# Fitting a nanobody to a phosphopantetheine-binding protein

The site on this phosphopantetheine-binding protein from Actinomycetes poses a problem of mixed chemistry. Its helices place hydrophobic side chains and a tyrosine among acidic and basic groups, and a neighboring loop adds exposed backbone. A binder has to cover the nonpolar surface while leaving the polar groups with partners or access to water.

All structures and effects on binding described here are computed, not measured.

Target sequence: MSDDTGSAIDALDAAEFPLTRESVVADIAEVLGVERQAVTGGTDLIDHGLDSIRTMYLVEKWQALGVDIQFFDLVDDSTVDGWWRALEAKMKDGGGES

Starting nanobody: QVQLVESGGGSAQPGGSLRLSCAVSGSISGFIVLGWFRQAPGKQRELVARIASTNGYINYADSVKGRFTISRDNGWNTVYLQSNSLKPEDSAVYYCNVIDFPSPPTGPEKYWGQGTQVTVSS

The two are predicted to dock like this:
């Protein structure tokens, strides 16, 4: 599942939301350089090497997908669960209407 | 390097249609967001439509929803913008854009085409 993704999505149901919890965990693991299983809901991202550069990288990536997430939405809770709740809220509030 | 070449611009009457194409060449790795922006004289460049290569999620500007459709071929070598029900307000230079996220935490790389003019008579 990689380079062929675009054709199947257009021929089938298009993704309803730009992110899933699983894709967010994968993005976080990638920027931290760790395996996905090391990234759990309670993982403290600061303790695992997250810095402002990596955070802005993620913010920009998720913004490019159309999610109205800002750096300040993420700074109060540095856990994976906290970040997912913030992202989910932005997708449901902004993406709930056509 | 990524290179983008737009085509399909031209003149249209109100209510008409144009199909814009963007040929994408070069090496693209990692995450890709492809889109169309436009800029009218004296105005700032604005998003028209974009599509994510990861899952096909599409985002349209409110001003074009229901009238414009973004699409691409299977290999992401060409991105299209089918522009229907054209209005004089749609007159602008249309730019193809690719955002590549090649290696975290390296910032995104953004590529722009030279633009193609769309003119809808008033």
């Amino acid at each position: 599942m990689s380079d062929d993704t675009g054709s199947a999505i257009d021929a089938l149901d298009a993704a309803e939301f730009p992110l899933t919890r699983e894709s967010v965990v994968a993005d976080i693991a990638e920027v931290l350089g760790v395996e996905r299983q090391a990234v759990t809901g309670g993982t403290d991202l600061i303790d695992h090497g997250l810095d402002s550069i990596r955070t802005m990288y993620l913010v920009e990536k998720w913004q490019a997908l159309g999610v109205d997430i800002q750096f300040f939405d993420l700074v109060d809770d540095s856990t994976v669960d906290g970040w997912w709740r913030a992202l989910e809220a932005k997708m449901k509030d902004g993406g709930g209407e056509s | 390097q990524v290179q983008l070449v737009e085509s399909g611009g031209g003149s249209a009457q109100p209510g008409g249609s144009l199909r814009l194409s963007c040929a994408v060449s070069g090496s693209i790795s990692g995450f890709i967001v492809l889109g169309w922006f436009r800029q009218a004289p004296g105005k700032q460049r604005e998003l028209v439509a974009r599509i994510a290569s990861t899952n096909g999620y599409i985002n349209y500007a409110d001003s074009v929803k229901g009238r414009f459709t973004i699409s691409r071929d299977n290999g992401w070598n060409t991105v299209y913008l089918q522009s229907n029900s054209l209005k004089p307000e749609d007159s602008a230079v249309y730019y193809c854009n690719v955002i590549d996220f090649p290696s975290p935490p390296t910032g995104p790389e953004k590529y722009w085409g030279q633009g193609t003019q769309v003119t809808v008579s008033s």

Numbering is sequential along each chain and follows no antibody scheme. The parent is the best design so far, and each variant is made from it.

At the start, binder Phe31 in CDR1 lies against target Lys61 and Leu65, and binder Val33 against target Ala64. CDR2 reaches the target loop from Ala15 to Pro18, while CDR3 covers the target helix from Ile53 to Ala64. Both chains have a Tyr57.

## The CDR3 tip and the base of CDR2

The predicted binding outcome for p.Thr54Val + p.Pro105Gly + p.Thr106Val, compared with the starting design, is a loss. In the parent, binder Pro105 rests on target Ile53 and Arg54, while binder Thr54 and Thr106 graze target Leu65 and Tyr57, respectively. The variant cannot be placed reliably on the target. Glycine may make CDR3 too flexible, but the three mutations cannot be judged separately.

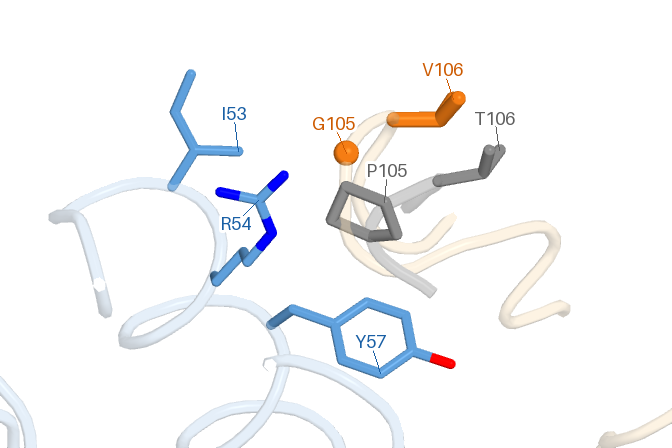
Binder p.Pro105Gly and p.Thr106Val near target Ile53, Arg54 and Tyr57, with old side chains gray, new ones orange and target residues blue. Here and below, any dashes link polar atoms that lie close in one sampled model; the text counts only contacts that most of the models share.

With p.Arg50Glu, the binder's modelled hold on the target loosens sharply. Binder Arg50, at the base of CDR2, donates a hydrogen bond to the backbone of target Ala64, and with glutamate no trustworthy complex emerges. A carboxylate cannot donate that bond and, perhaps more importantly, would direct negative charge at backbone carbonyl oxygens.

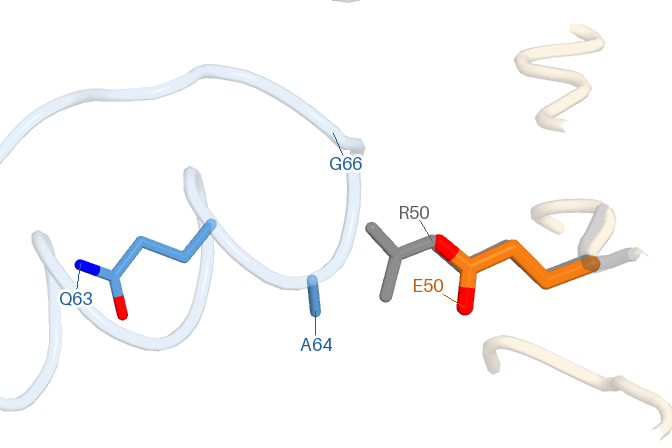
Binder p.Arg50Glu, laid onto the parent's pose, near target Gln63, Ala64 and Gly66.

Calculations indicate that p.Pro105Glu favors complex formation, and this variant becomes the parent. The proline's packing against target Ile53 and Arg54 gives way to a salt bridge with that arginine. The binder shifts, and its Pro104 now meets target Arg54 as well. Either the charge pairing or the reseating of CDR3 could account for the gain.

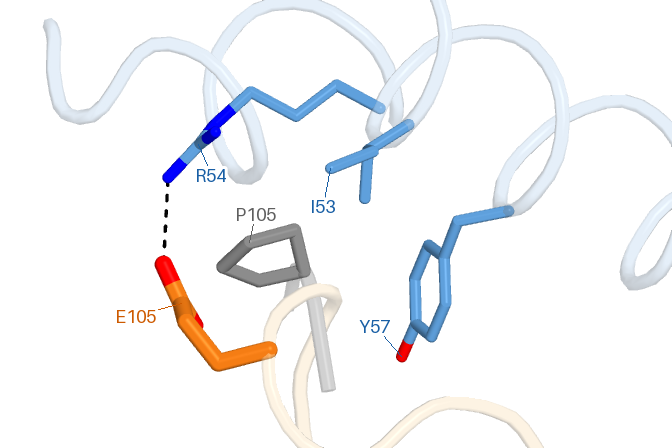
Binder p.Pro105Glu beside target Ile53, Arg54 and Tyr57.

## The CDR3 backbone at target Tyr57

In the p.Ser103Gly variant, the binder's predicted hold is stronger, and the mutation is carried forward. Both residues hydrogen-bond to target Tyr57 through their backbone, but with glycine, binder Pro108 also settles against that tyrosine. Removing the side chain plausibly lets CDR3 wrap the ring more closely.

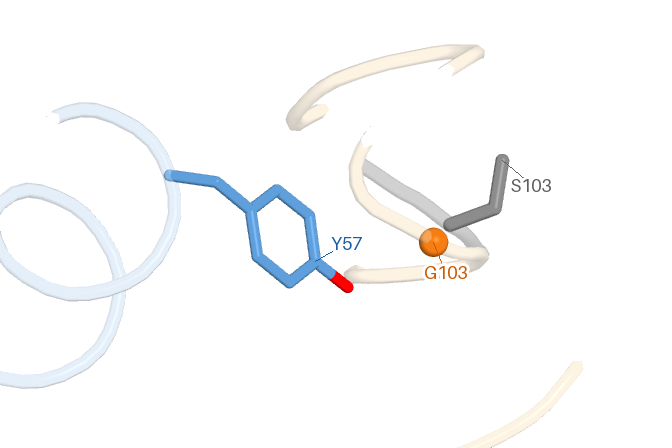
Binder p.Ser103Gly beside target Tyr57.

In the p.Gly103Thr variant, computed recognition of the target is far poorer than in the parent. The backbone hydrogen bond to target Tyr57 fades to a glancing contact. Binder Pro108 leaves that ring, and binder Asn55 loses its packing against target Ala15. A β-branched residue probably resists the loop shape that glycine permits, so Gly103 stays.

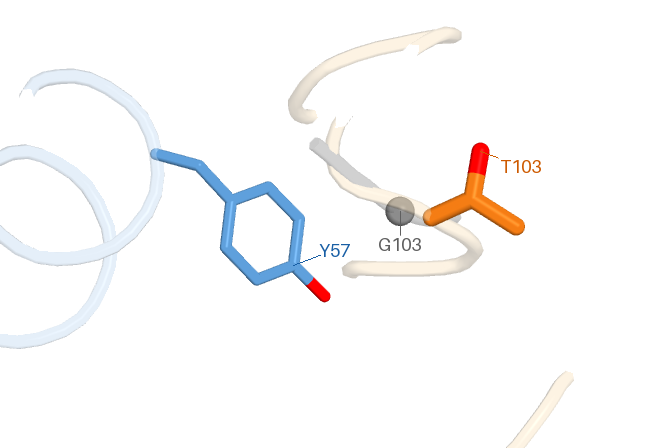
Binder p.Gly103Thr beside target Tyr57.

## Around target Ala64 and the neighboring loop

For p.Val33Ile + p.Thr54Glu + p.Tyr57Met, the predicted outcome against the parent is a large loss. In the parent, binder Val33 touches target Ala64, binder Thr54 has no stable partner, and binder Tyr57 lies across target Glu16, Phe17 and Pro18. The variant finds no convincing binding position. Loss of the flat ring is a plausible cause, though crowding by isoleucine could also contribute.

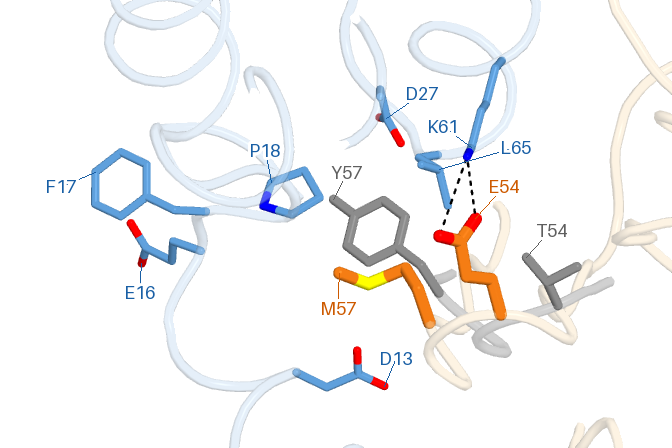
Binder p.Tyr57Met and p.Thr54Glu, with target residues including Glu16, Phe17, Pro18 and Lys61.

With p.Arg50Lys + p.Thr54Asn + p.Gly56Lys, the modelled hold loosens. The parent's Arg50 hydrogen-bonds to the backbone of target Gln63 and Ala64 and leans on the alanine, whereas lysine keeps only the bond to Ala64. Binder positions 54 and 56 make no lasting contact before or after. The binder shifts, losing the packing of its Val33 and Asn55 on target Ala64 and Ala15, respectively. That may explain the loss, though no single mutation can be blamed.

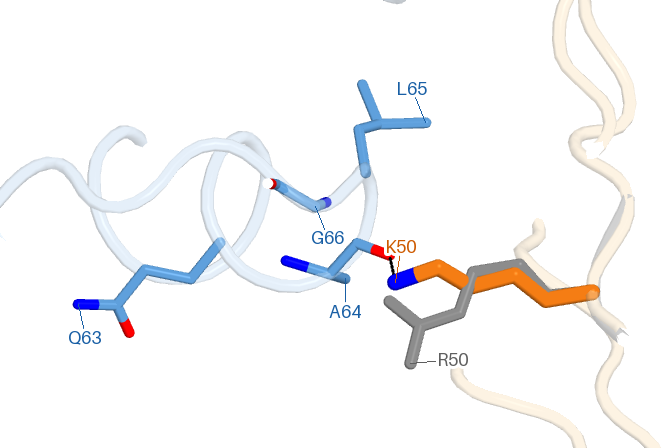
Binder p.Arg50Lys, with the parent laid onto the new pose, near target Gln63, Ala64, Leu65 and Gly66.

## CDR3 along the target helix

Calculations indicate that p.Phe101Leu strongly disfavors complex formation. Binder Phe101 nestles among target Tyr57, Glu60, Lys61 and Ala64, and its backbone hydrogen-bonds to that tyrosine. With leucine, the binder's placement becomes uncertain. Leucine is also hydrophobic, but it probably lacks the broad face needed to cover the alanine and the hydrocarbon stems of the charged residues.

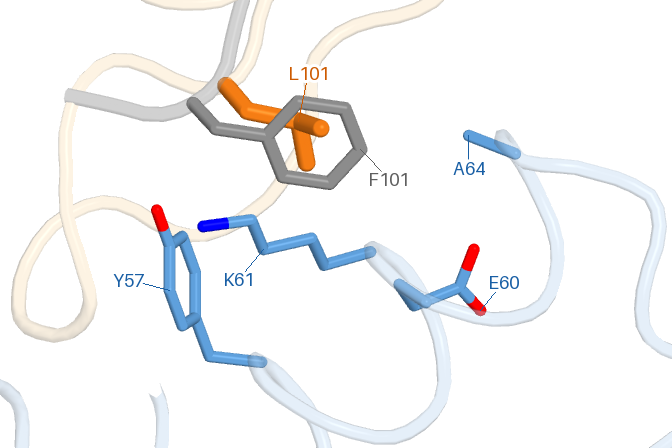
Binder p.Phe101Leu among target Tyr57, Glu60, Lys61 and Ala64.

In the p.Glu105Met variant, the predicted hold is essentially unchanged, and the parent keeps Glu105. The salt bridge to target Arg54 becomes a faint touch at no evident cost. The earlier gain at this position may therefore owe more to replacing proline with a long, flexible residue than to charge.

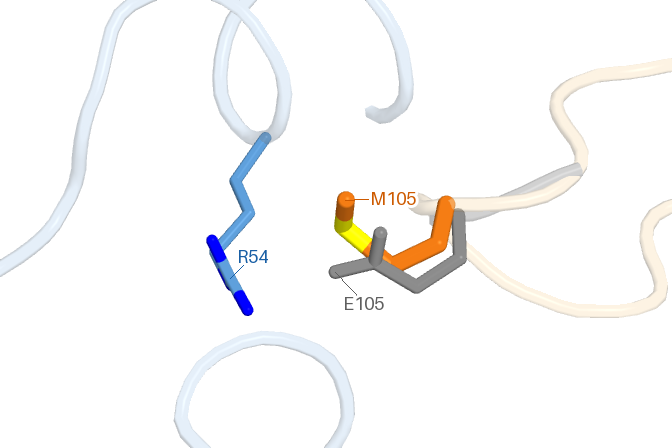
Binder p.Glu105Met beside target Arg54.

## The CDR2 face

In the p.Tyr57Leu variant, modelled recognition is far poorer than in the parent. The binder's ring had spanned target Glu16, Phe17 and Pro18, and without it no dependable arrangement appears. Aromatic faces stack well against proline and peptide bonds, which a branched aliphatic side chain probably cannot imitate here.

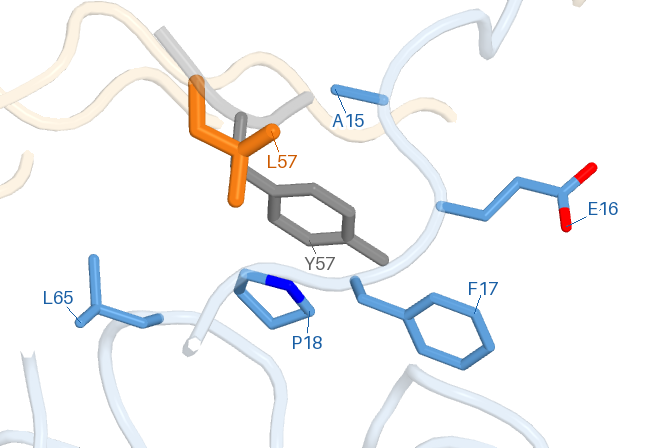
Binder p.Tyr57Leu near target Ala15, Glu16, Phe17, Pro18 and Leu65.

The predicted outcome for p.Arg50Ser + p.Thr54Glu + p.Ile58Lys is a gain over the parent, and all three are carried forward. Binder Ser50 gives up arginine's hydrogen bonds and only brushes target Ala64. Binder Glu54 comes just within reach of target Lys61, where threonine had no steady partner, and binder position 58 remains out of contact. These contacts do not explain the gain, although attraction between glutamate and lysine may help. They do show that the arginine is dispensable in this combination.

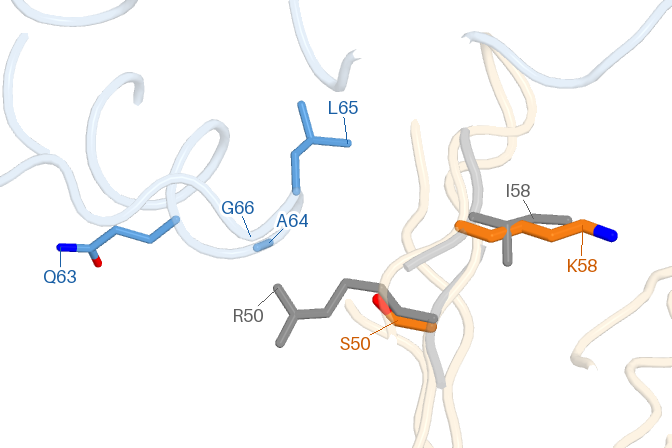
Binder p.Arg50Ser and p.Ile58Lys, with target Gln63, Ala64, Leu65 and Gly66.

## CDR1 and CDR3 around target Lys61

With p.Phe31Arg, the computed hold is about the same, so Phe31 stays. Packing against target Lys61 and Leu65 is exchanged for a salt bridge to target Glu30, with the new positive charge close to that lysine. The binder shifts, and its Glu54 forms a salt bridge with target Lys61. The new ion pairs may roughly offset the repulsion and lost packing.

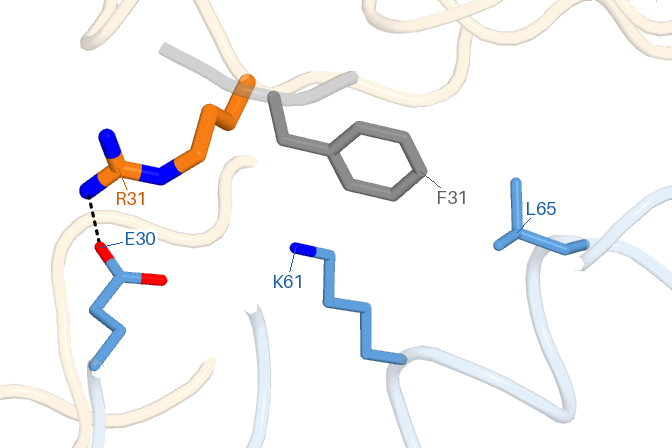
Binder p.Phe31Arg near target Glu30, Lys61 and Leu65.

Calculations indicate that p.Phe31Leu + p.Gly56Arg + p.Gly107Glu strongly disfavors complex formation. Binder Leu31 still reaches target Lys61 but misses Leu65. Binder Arg56 lies against target Asp13 and Ala14, where glycine skimmed Ala14 and Ala15, and binder Glu107 loses glycine's light touch on target Tyr57. As the pose shifts, binder Phe101 loses its backbone hydrogen bond and binder Pro104 leaves target Arg54. Disturbed CDR3 seating is a likely cause, but the responsible mutation is unresolved.

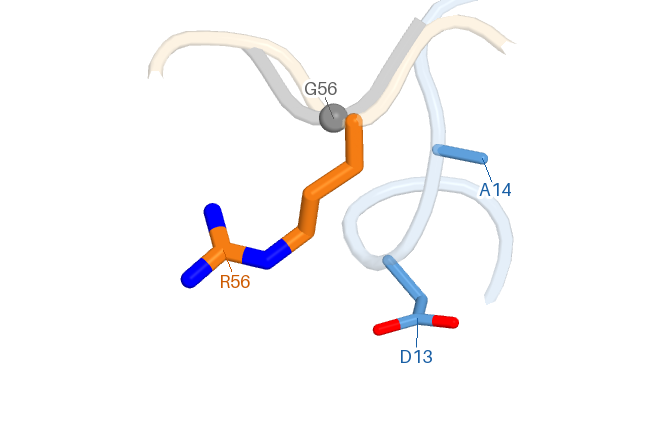
Binder p.Gly56Arg beside target Asp13 and Ala14.

In the p.Phe101Trp variant, the predicted hold is much weaker. Tryptophan keeps the backbone hydrogen bond and the packing on target Tyr57, Glu60 and Lys61, but no longer meets Ala64. Binder Val33 also leaves that alanine, and binder Pro108 leaves target Glu60. The larger ring seems to prop the surfaces apart. Together with the leucine result, this suggests a site sensitive to both size and shape.

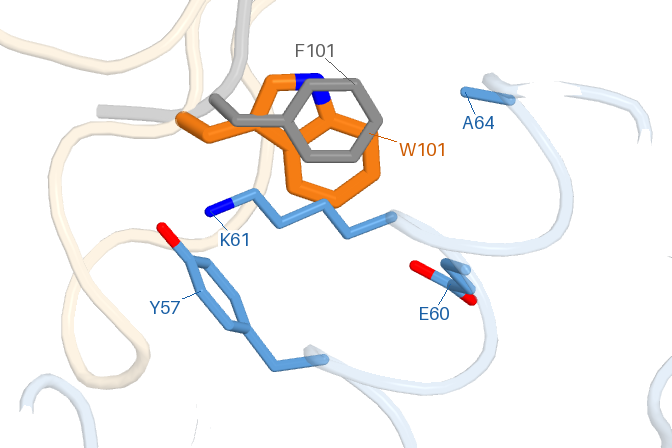
Binder p.Phe101Trp among target Tyr57, Glu60, Lys61 and Ala64.

## The flanks of CDR3 and CDR2

In the p.Lys110His variant, computed recognition is about equal to that of the parent, which is retained. The pose shifts, but neither side chain at this late CDR3 position steadily engages the target, which probably explains the indifference.

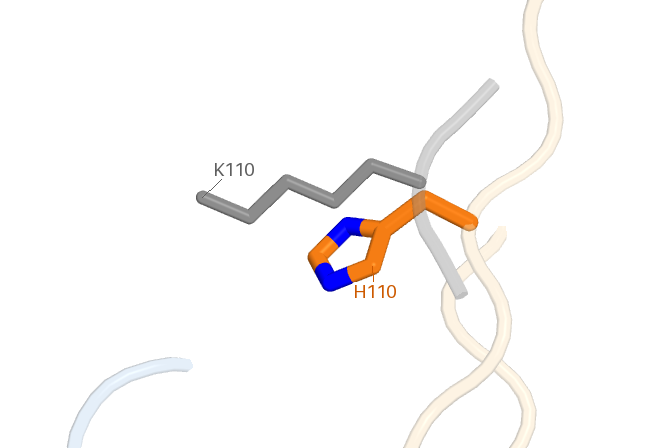
Binder p.Lys110His, with no target residue close enough to be drawn.

For p.Ala52Arg + p.Tyr57Leu + p.Pro102Ala, the predicted outcome against the parent is a large loss. In the parent, binder Ala52 and Pro102 lightly touch target Leu65 and Tyr57, respectively, while binder Tyr57 covers target Ala15 through Pro18. No reliable complex is obtained for the variant. Since p.Tyr57Leu is damaging alone in an earlier parent, it may suffice here, leaving the effects of the other two mutations unknown.

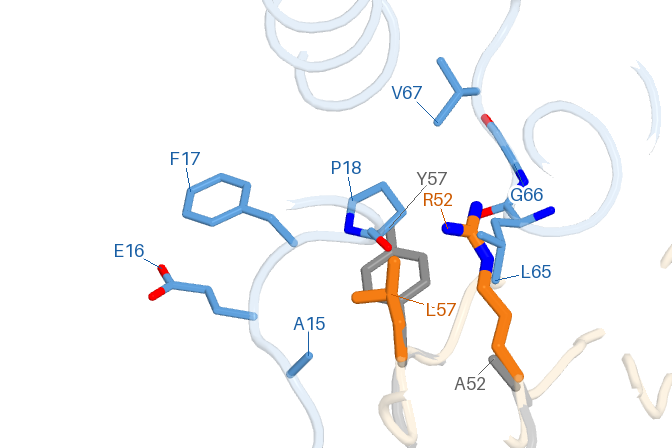
Binder p.Tyr57Leu and p.Ala52Arg, laid onto the parent's pose, near target Ala15 to Pro18 and Leu65 to Val67.

## The whole interface

The best design carries p.Arg50Ser + p.Thr54Glu + p.Ile58Lys + p.Ser103Gly + p.Pro105Glu. Its predicted binding is far better than that of the start, with moderate confidence in the modelled interface.

Final nanobody: QVQLVESGGGSAQPGGSLRLSCAVSGSISGFIVLGWFRQAPGKQRELVASIASENGYKNYADSVKGRFTISRDNGWNTVYLQSNSLKPEDSAVYYCNVIDFPGPETGPEKYWGQGTQVTVSS

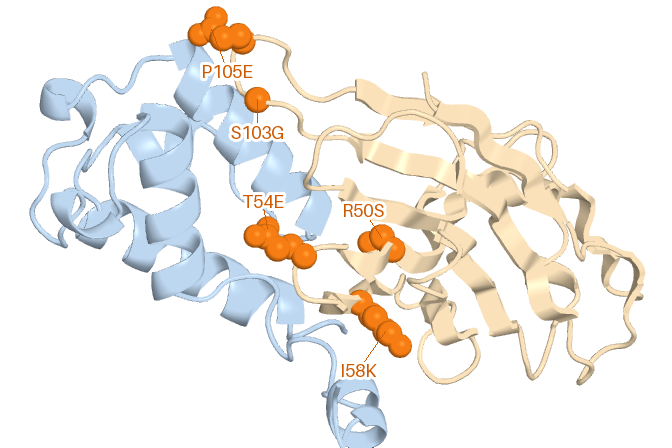
The final complex, with the target pale blue, the binder pale orange and side chains that differ from the start as orange spheres.

The predictions favor two aromatic anchors on the binder: phenylalanine at 101 against the target helix, and tyrosine at 57 across the target loop. Binder Phe31 and Val33 extend the helix packing, though arginine serves about equally at 31, and binder Asn55 hydrogen-bonds to the loop's backbone.

In CDR3, they favor glycine at 103, with binder Pro104 and Pro108 resting on target Tyr57, and glutamate or methionine at 105 near target Arg54. In CDR2, Ser50, Glu54 and Lys58 are favored as a set.

The binder substitutions to avoid, by these predictions, are leucine or tryptophan at 101, leucine at 57, threonine at 103 and glutamate at 50. Preserving the fit of the rings and the seating of CDR3 appears to count for more than adding salt bridges.